Q: The target is Caenorhabditis tubulin-specific chaperone A: MSTQADQLKALRIKTGTVQRLVKEVAYYEKQVVKEEQKAAQLAADATNEDEEYVAKKSKDIVKETANMVRDSQSRLQKAVADLRESIASGNYPEEAAEFVNAKTLVDSISA

The starting binder is a nanobody: QVQLVESGGGLVQPGGSLRLSCAASGFTISDNAMTWVRQAPGKGPEWIAVIHGDGTENRTDSTKGRFTISRDNAKNTLYLQMTSLKPEDTALYYCAKVRMIGKFIFIQYRGPGTQVTVSS

Folding the sequences together gives this model.
Amino acid sequence: MSTQADQLKALRIKTGTVQRLVKEVAYYEKQVVKEEQKAAQLAADATNEDEEYVAKKSKDIVKETANMVRDSQSRLQKAVADLRESIASGNYPEEAAEFVNAKTLVDSISA
Amino acid sequence: QVQLVESGGGLVQPGGSLRLSCAASGFTISDNAMTWVRQAPGKGPEWIAVIHGDGTENRTDSTKGRFTISRDNAKNTLYLQMTSLKPEDTALYYCAKVRMIGKFIFIQYRGPGTQVTVSS
Repeated sequence: MSTQADQLKALRIKTGTVQRLVKEVAYYEKQVVKEEQKAAQLAADATNEDEEYVAKKSKDIVKETANMVRDSQSRLQKAVADLRESIASGNYPEEAAEFVNAKTLVDSISA
Repeated sequence: QVQLVESGGGLVQPGGSLRLSCAASGFTISDNAMTWVRQAPGKGPEWIAVIHGDGTENRTDSTKGRFTISRDNAKNTLYLQMTSLKPEDTALYYCAKVRMIGKFIFIQYRGPGTQVTVSS
């Protein structure tokens, strides 16, 4: 039996998903920059086969992190769209905490 | 402590001009991306323009080139020059410090805003 409480809980969950993904994208974007810098340094400093192998593996880490950026960006886009649709199509009490929080979040993000 | 305080709003006739100011403290505006956003009653926020730390700008078509974002780094102040004002420009205007996250622009801090009312 769907209730107003169930609908507000769903809105809260969607809001939390967006918030988590915003942090996740920001984290991976910073990580890929740091890892690119480290890989470049390791490649420049390598003087033997062991160091060259480490430099090669560092480039694989960059590639893996770049994949995580792409994946998390796609998930964020879908989560923002889903939250916006829920706000636009639902009927929520204007003063309900879940609605106020969801609206505040969406209003802080560009279209 | 980060603060943004807007000023320069008010009542203006259609066709008029206003310059909005946003005084920033607690951070250096030239190191950051800054934006102006407006919100009319009953509508969602409308993003007007972004100026980046390096001075490059992105703006929307919504104002059709009537509005110009700028800054004075020595005064740590952001501006919005508005011309050819129309009744549909009536809104609360606020400035914000923003970050790019993915392809979204995310507000980190905003000011309380300054009201612009264009009355025919």

A: All structures and binding outcomes here are predictions from modeled interfaces, not measurements.

Q: Numbering each chain sequentially, round 1 makes G102Y and F104D in the binder's CDR3 loop. G102's backbone hydrogen-bonds to target E29, while F104 rests against target L76, Q77, V80 and I109. What happens?

A: The variant ranks far worse than the start, which remains the incumbent, or best so far. No reliable pose emerges. Aspartate may bury a charge in a greasy patch, and tyrosine may crowd the loop.

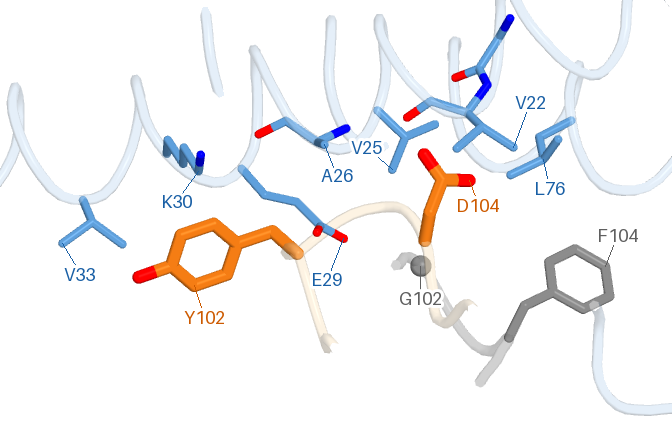
G102Y and F104D overlaid on the earlier pose, with old side chains gray, new ones orange and target residues, including E29 and L76, blue. These views use one predicted model apiece and draw its polar contacts as dashes; the text counts only contacts that most of the models share.

Q: Round 2 tries I101Y, I105W and I107V, also in CDR3. I101 touches target V22 and V25; I105 and I107 pair backbones with target S110 and S108, respectively.

A: These are predicted to diminish binding sharply, leaving the contacts uncertain. The larger rings may keep the backbones apart.

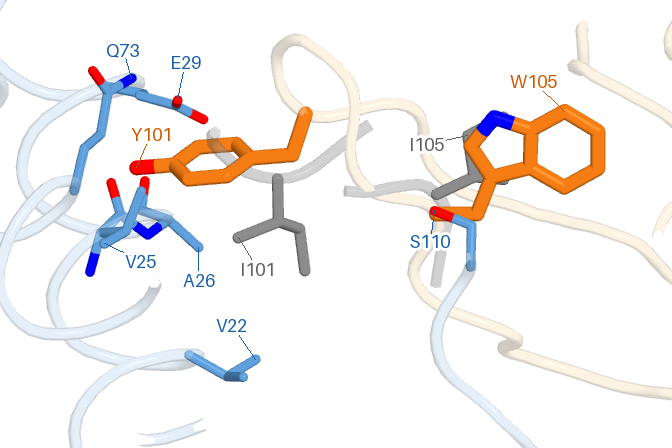
I101Y and I105W overlaid near target V22, V25 and S110.

Q: Round 3 combines M100I, G102S and F106W. M100 grazes target E29, G102 bonds to it, and F106 meets target I109.

A: The variant comes out far behind in the prediction and cannot be placed reliably. The loop may need glycine's flexibility, or tryptophan may be oversized.

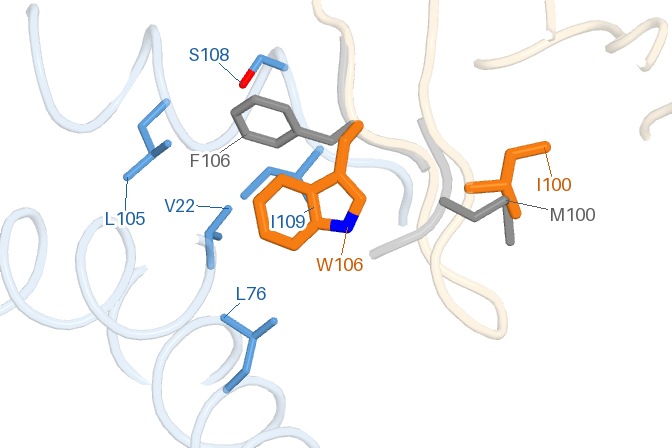
F106W and M100I overlaid, with target V22, L76 and I109.

Q: What about R99Y and I105T in round 4? In CDR3, R99 brushes target A26, and I105 lies against target S110.

A: The pair ranks worse. Y99 reaches target V22, while T105 keeps the backbone bonds but trades packing against S110 for another hydrogen bond. That bond may not repay the lost packing.

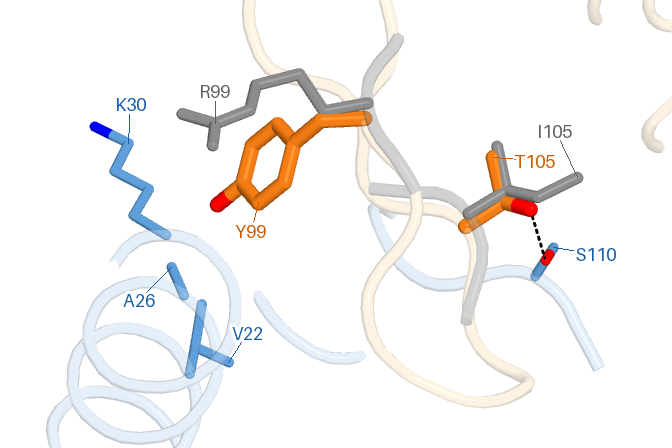
I105T and R99Y with target V22, A26 and S110.

Q: Round 5 makes I29F in CDR1, plus V98S and F106Y in CDR3. Of these, only F106 has a steady partner, target I109.

A: They are computed to be strongly unfavorable, with no dependable pose. Tyrosine's hydroxyl may suit the nonpolar surface poorly, or the other mutations may unsettle the loops.

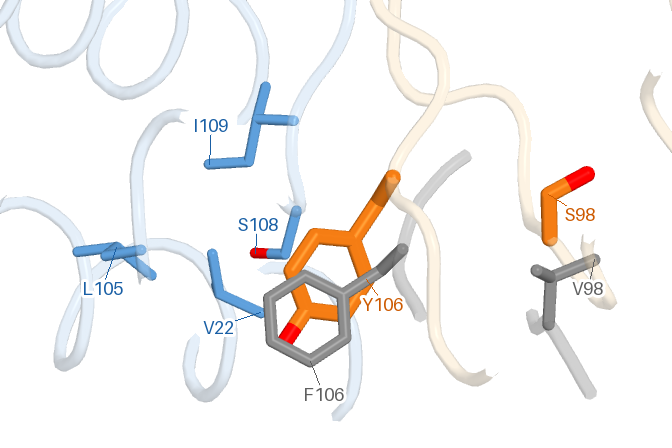
F106Y and V98S with target V22 and I109.

Q: Round 6 puts I105P and I107L where the binder pairs with target S110 and S108.

A: This ranks far worse, and its placement is unresolved. Proline lacks a backbone amide hydrogen and restricts the chain, so it plausibly breaks the pairing.

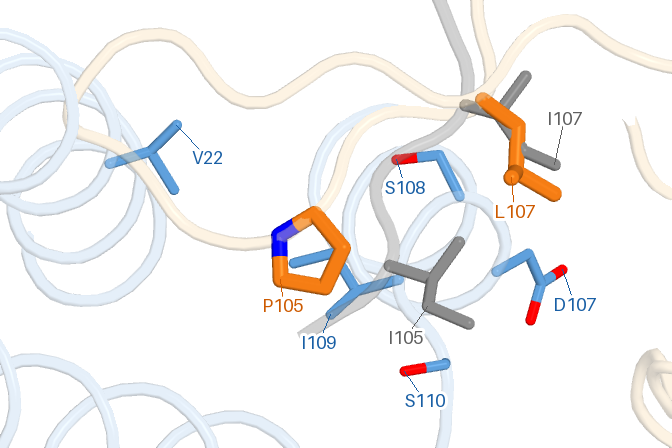
I105P and I107L overlaid beside target S108, I109 and S110.

Q: Round 7 tries F104K and I105Q, replacing side chains that touch the target's L76 patch and S110.

A: They are predicted to diminish binding greatly. No trustworthy pose results, but charged and polar groups probably substitute poorly for hydrophobic packing.

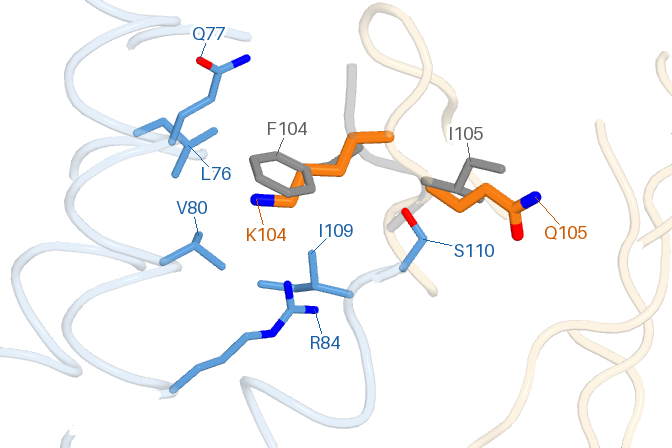
F104K and I105Q overlaid near target L76, V80 and S110.

Q: How do R99W and K103T fare in round 8? These CDR3 residues only skim target A26 and Q77, respectively.

A: They come out behind in the prediction, without a settled pose. Such faint original contacts do not explain the loss.

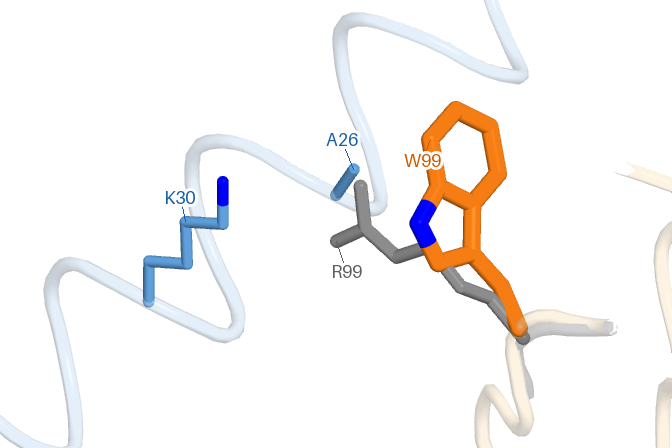
R99W overlaid beside target A26 and K30.

Q: Round 9 brings R99Q, I101H and F104L. The old residues touch target A26 lightly, V22 and V25, and the L76 patch, respectively.

A: These are predicted to boost binding, and all enter the new incumbent. Q99 has no steady partner. H101 sits against target V25 and A26 and hydrogen-bonds to E29, while L104 contacts target L76, V80 and I109. Adding a polar bond while keeping the patch covered may help, though no mutation is isolated.

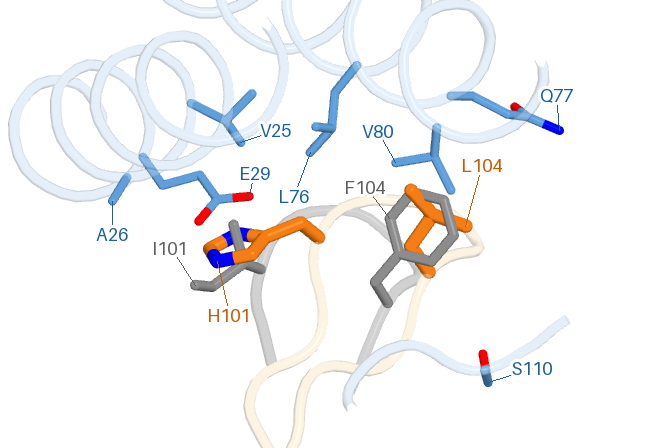
F104L and I101H with target V25, E29, L76 and V80.

Q: Round 10 adds G102D, I105Y and I107N. G102 now grazes target E29 and Q73; the isoleucines still pair with target S110 and S108.

A: The set is computed to be heavily unfavorable against the new incumbent, with uncertain contacts. Aspartate could repel target E29, and the other mutations could disturb the pairing.

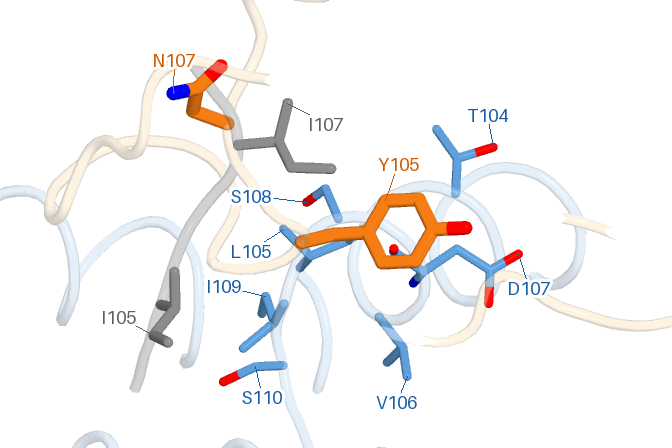
I105Y and I107N overlaid along target D107 through S110.

Q: Round 11 tries H101W, I105Y and F106D. H101 contacts target V25, A26 and E29, I105 meets target S110, and F106 now spans target V22, L76 and I109.

A: It ranks far worse and finds no convincing pose. Aspartate probably suits those hydrophobic residues badly, and tryptophan may forfeit histidine's hydrogen bond.

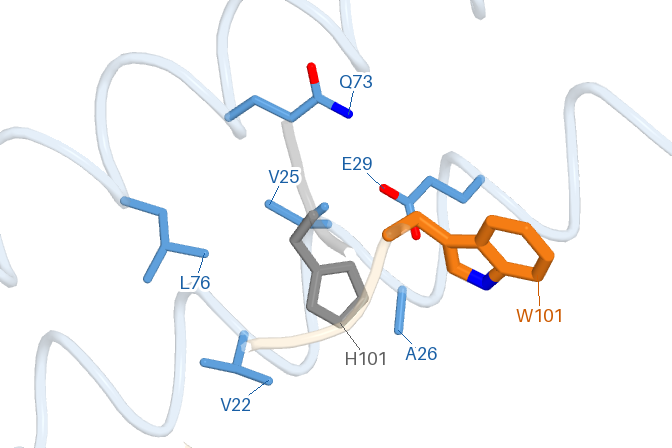
H101W overlaid near target V25, A26 and E29.

Q: Round 12 makes M100P and F106M. M100 skims target E29, and F106 covers that same hydrophobic trio.

A: The pair comes out ahead in the prediction and is carried forward. P100 still skims E29, M106 keeps target V22 and I109 but loses L76, and binder I105 loses its packing against S110. These contacts do not explain the gain; proline may steady the loop.

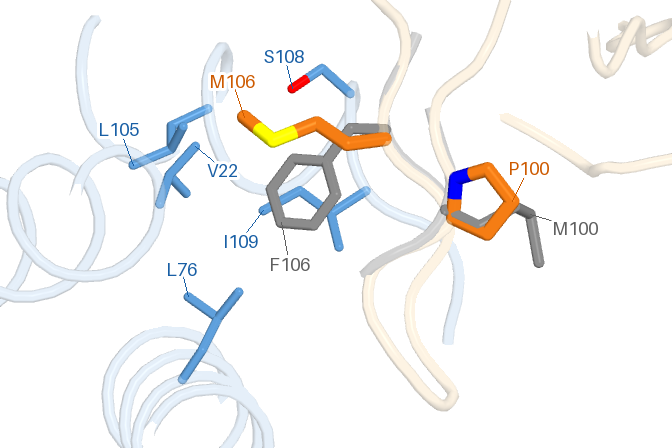
F106M and M100P with target V22, L76 and I109.

Q: What of K103H and I105W in round 13? K103 brushes target Q77 and S110, and I105 holds S110 through its backbone.

A: They are predicted to diminish binding steeply, with no clear pose. As in earlier combinations, a large ring at binder position 105 may not fit.

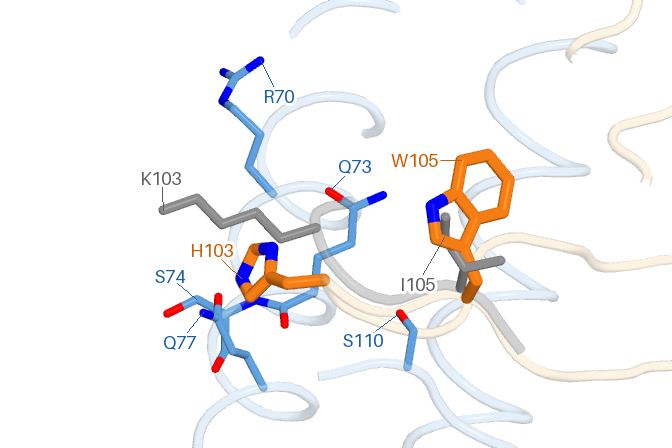
K103H and I105W overlaid near target Q73, Q77 and S110.

Q: Round 14 tries I105L and M106F. I105 bonds to target S110, while M106 touches target V22 and I109.

A: This is computed to be favorable and becomes the incumbent. Binder L105 keeps the backbone bonds and nestles against S110, while F106 regains target L76. Fuller packing probably helps, through either mutation or both.

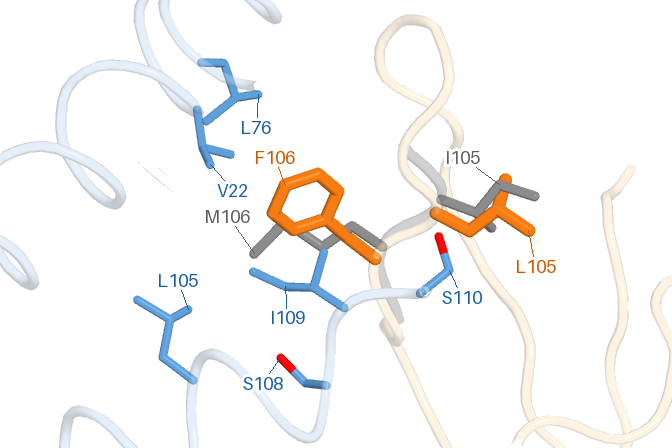
M106F and I105L with target V22, L76, I109 and S110.

Q: Round 15 makes L104I and L105I. The binder's L104 currently touches target Q77, V80 and I109, and its L105 meets target S110.

A: The variant comes out far behind in the prediction. The pose shifts: I104 gains target L76 but loses I109, and I105 keeps only its backbone pairing. Binder framework residue W47 also loses I109, and F106 loses L76. Isoleucine branches nearer the backbone, which may distort this stretch.

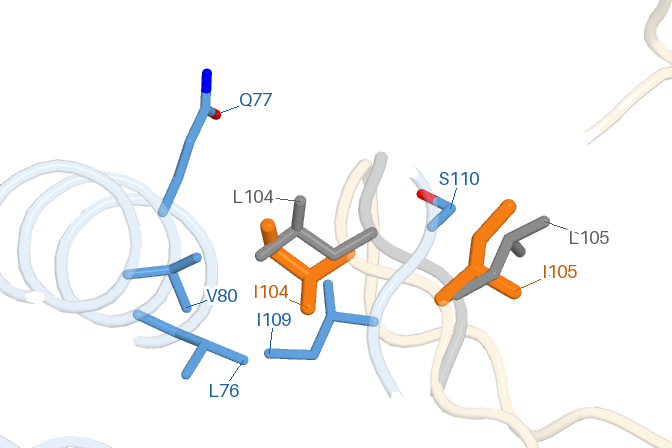
L104I and L105I with target L76, V80, I109 and S110.

Q: Round 16 tries H101N and G102S. H101 contacts target V25, A26 and E29, while G102 grazes target E29 and Q73.

A: It ranks far worse, with no reliable placement. Asparagine may lose the ring's packing, and serine may strain a turn that glycine allows.

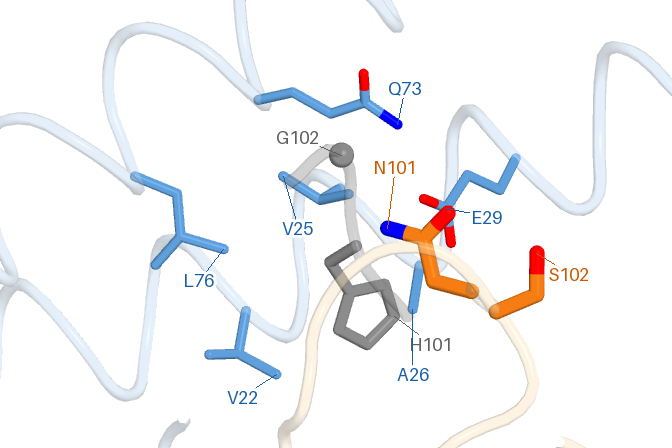
H101N and G102S overlaid near target V25, A26, E29 and Q73.

Q: Which design leads overall?

A: The round 14 design, carrying R99Q, M100P, I101H, F104L and I105L, ranks far better than the start and has a confidently modeled interface: QVQLVESGGGLVQPGGSLRLSCAASGFTISDNAMTWVRQAPGKGPEWIAVIHGDGTENRTDSTKGRFTISRDNAKNTLYLQMTSLKPEDTALYYCAKVQPHGKLLFIQYRGPGTQVTVSS

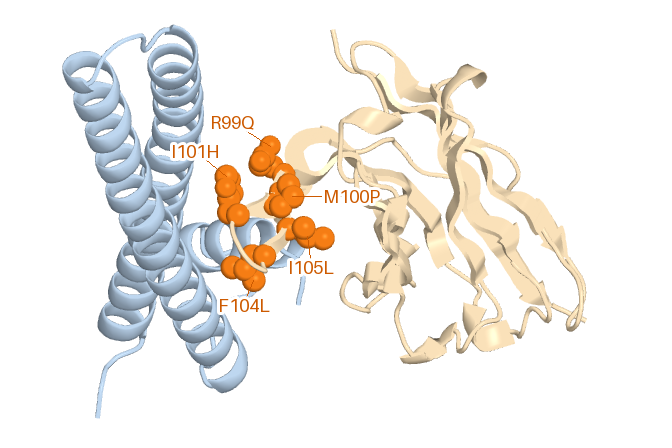
The final complex, with target pale blue, binder pale orange and side chains differing from the start as orange spheres.

Q: What does this target want from a binder?

A: The predictions favor a largely hydrophobic CDR3 that covers the target's helices and pairs with its backbone. Binder H101 combines packing against target V25 and A26 with a bond to E29. Binder L104 and F106 cover the surface formed by target V22, L76, Q77, V80 and I109. The binder's aliphatic L105 and I107 pair with target S110 and S108. From the framework, P45 meets target D107, and W47 meets target I109 and S110.

They also favor keeping binder G102 and avoiding charge at 104 or 106, proline or large rings at 105, and isoleucine at both 104 and 105. Each of these preferences is inferred from mutations made in combination.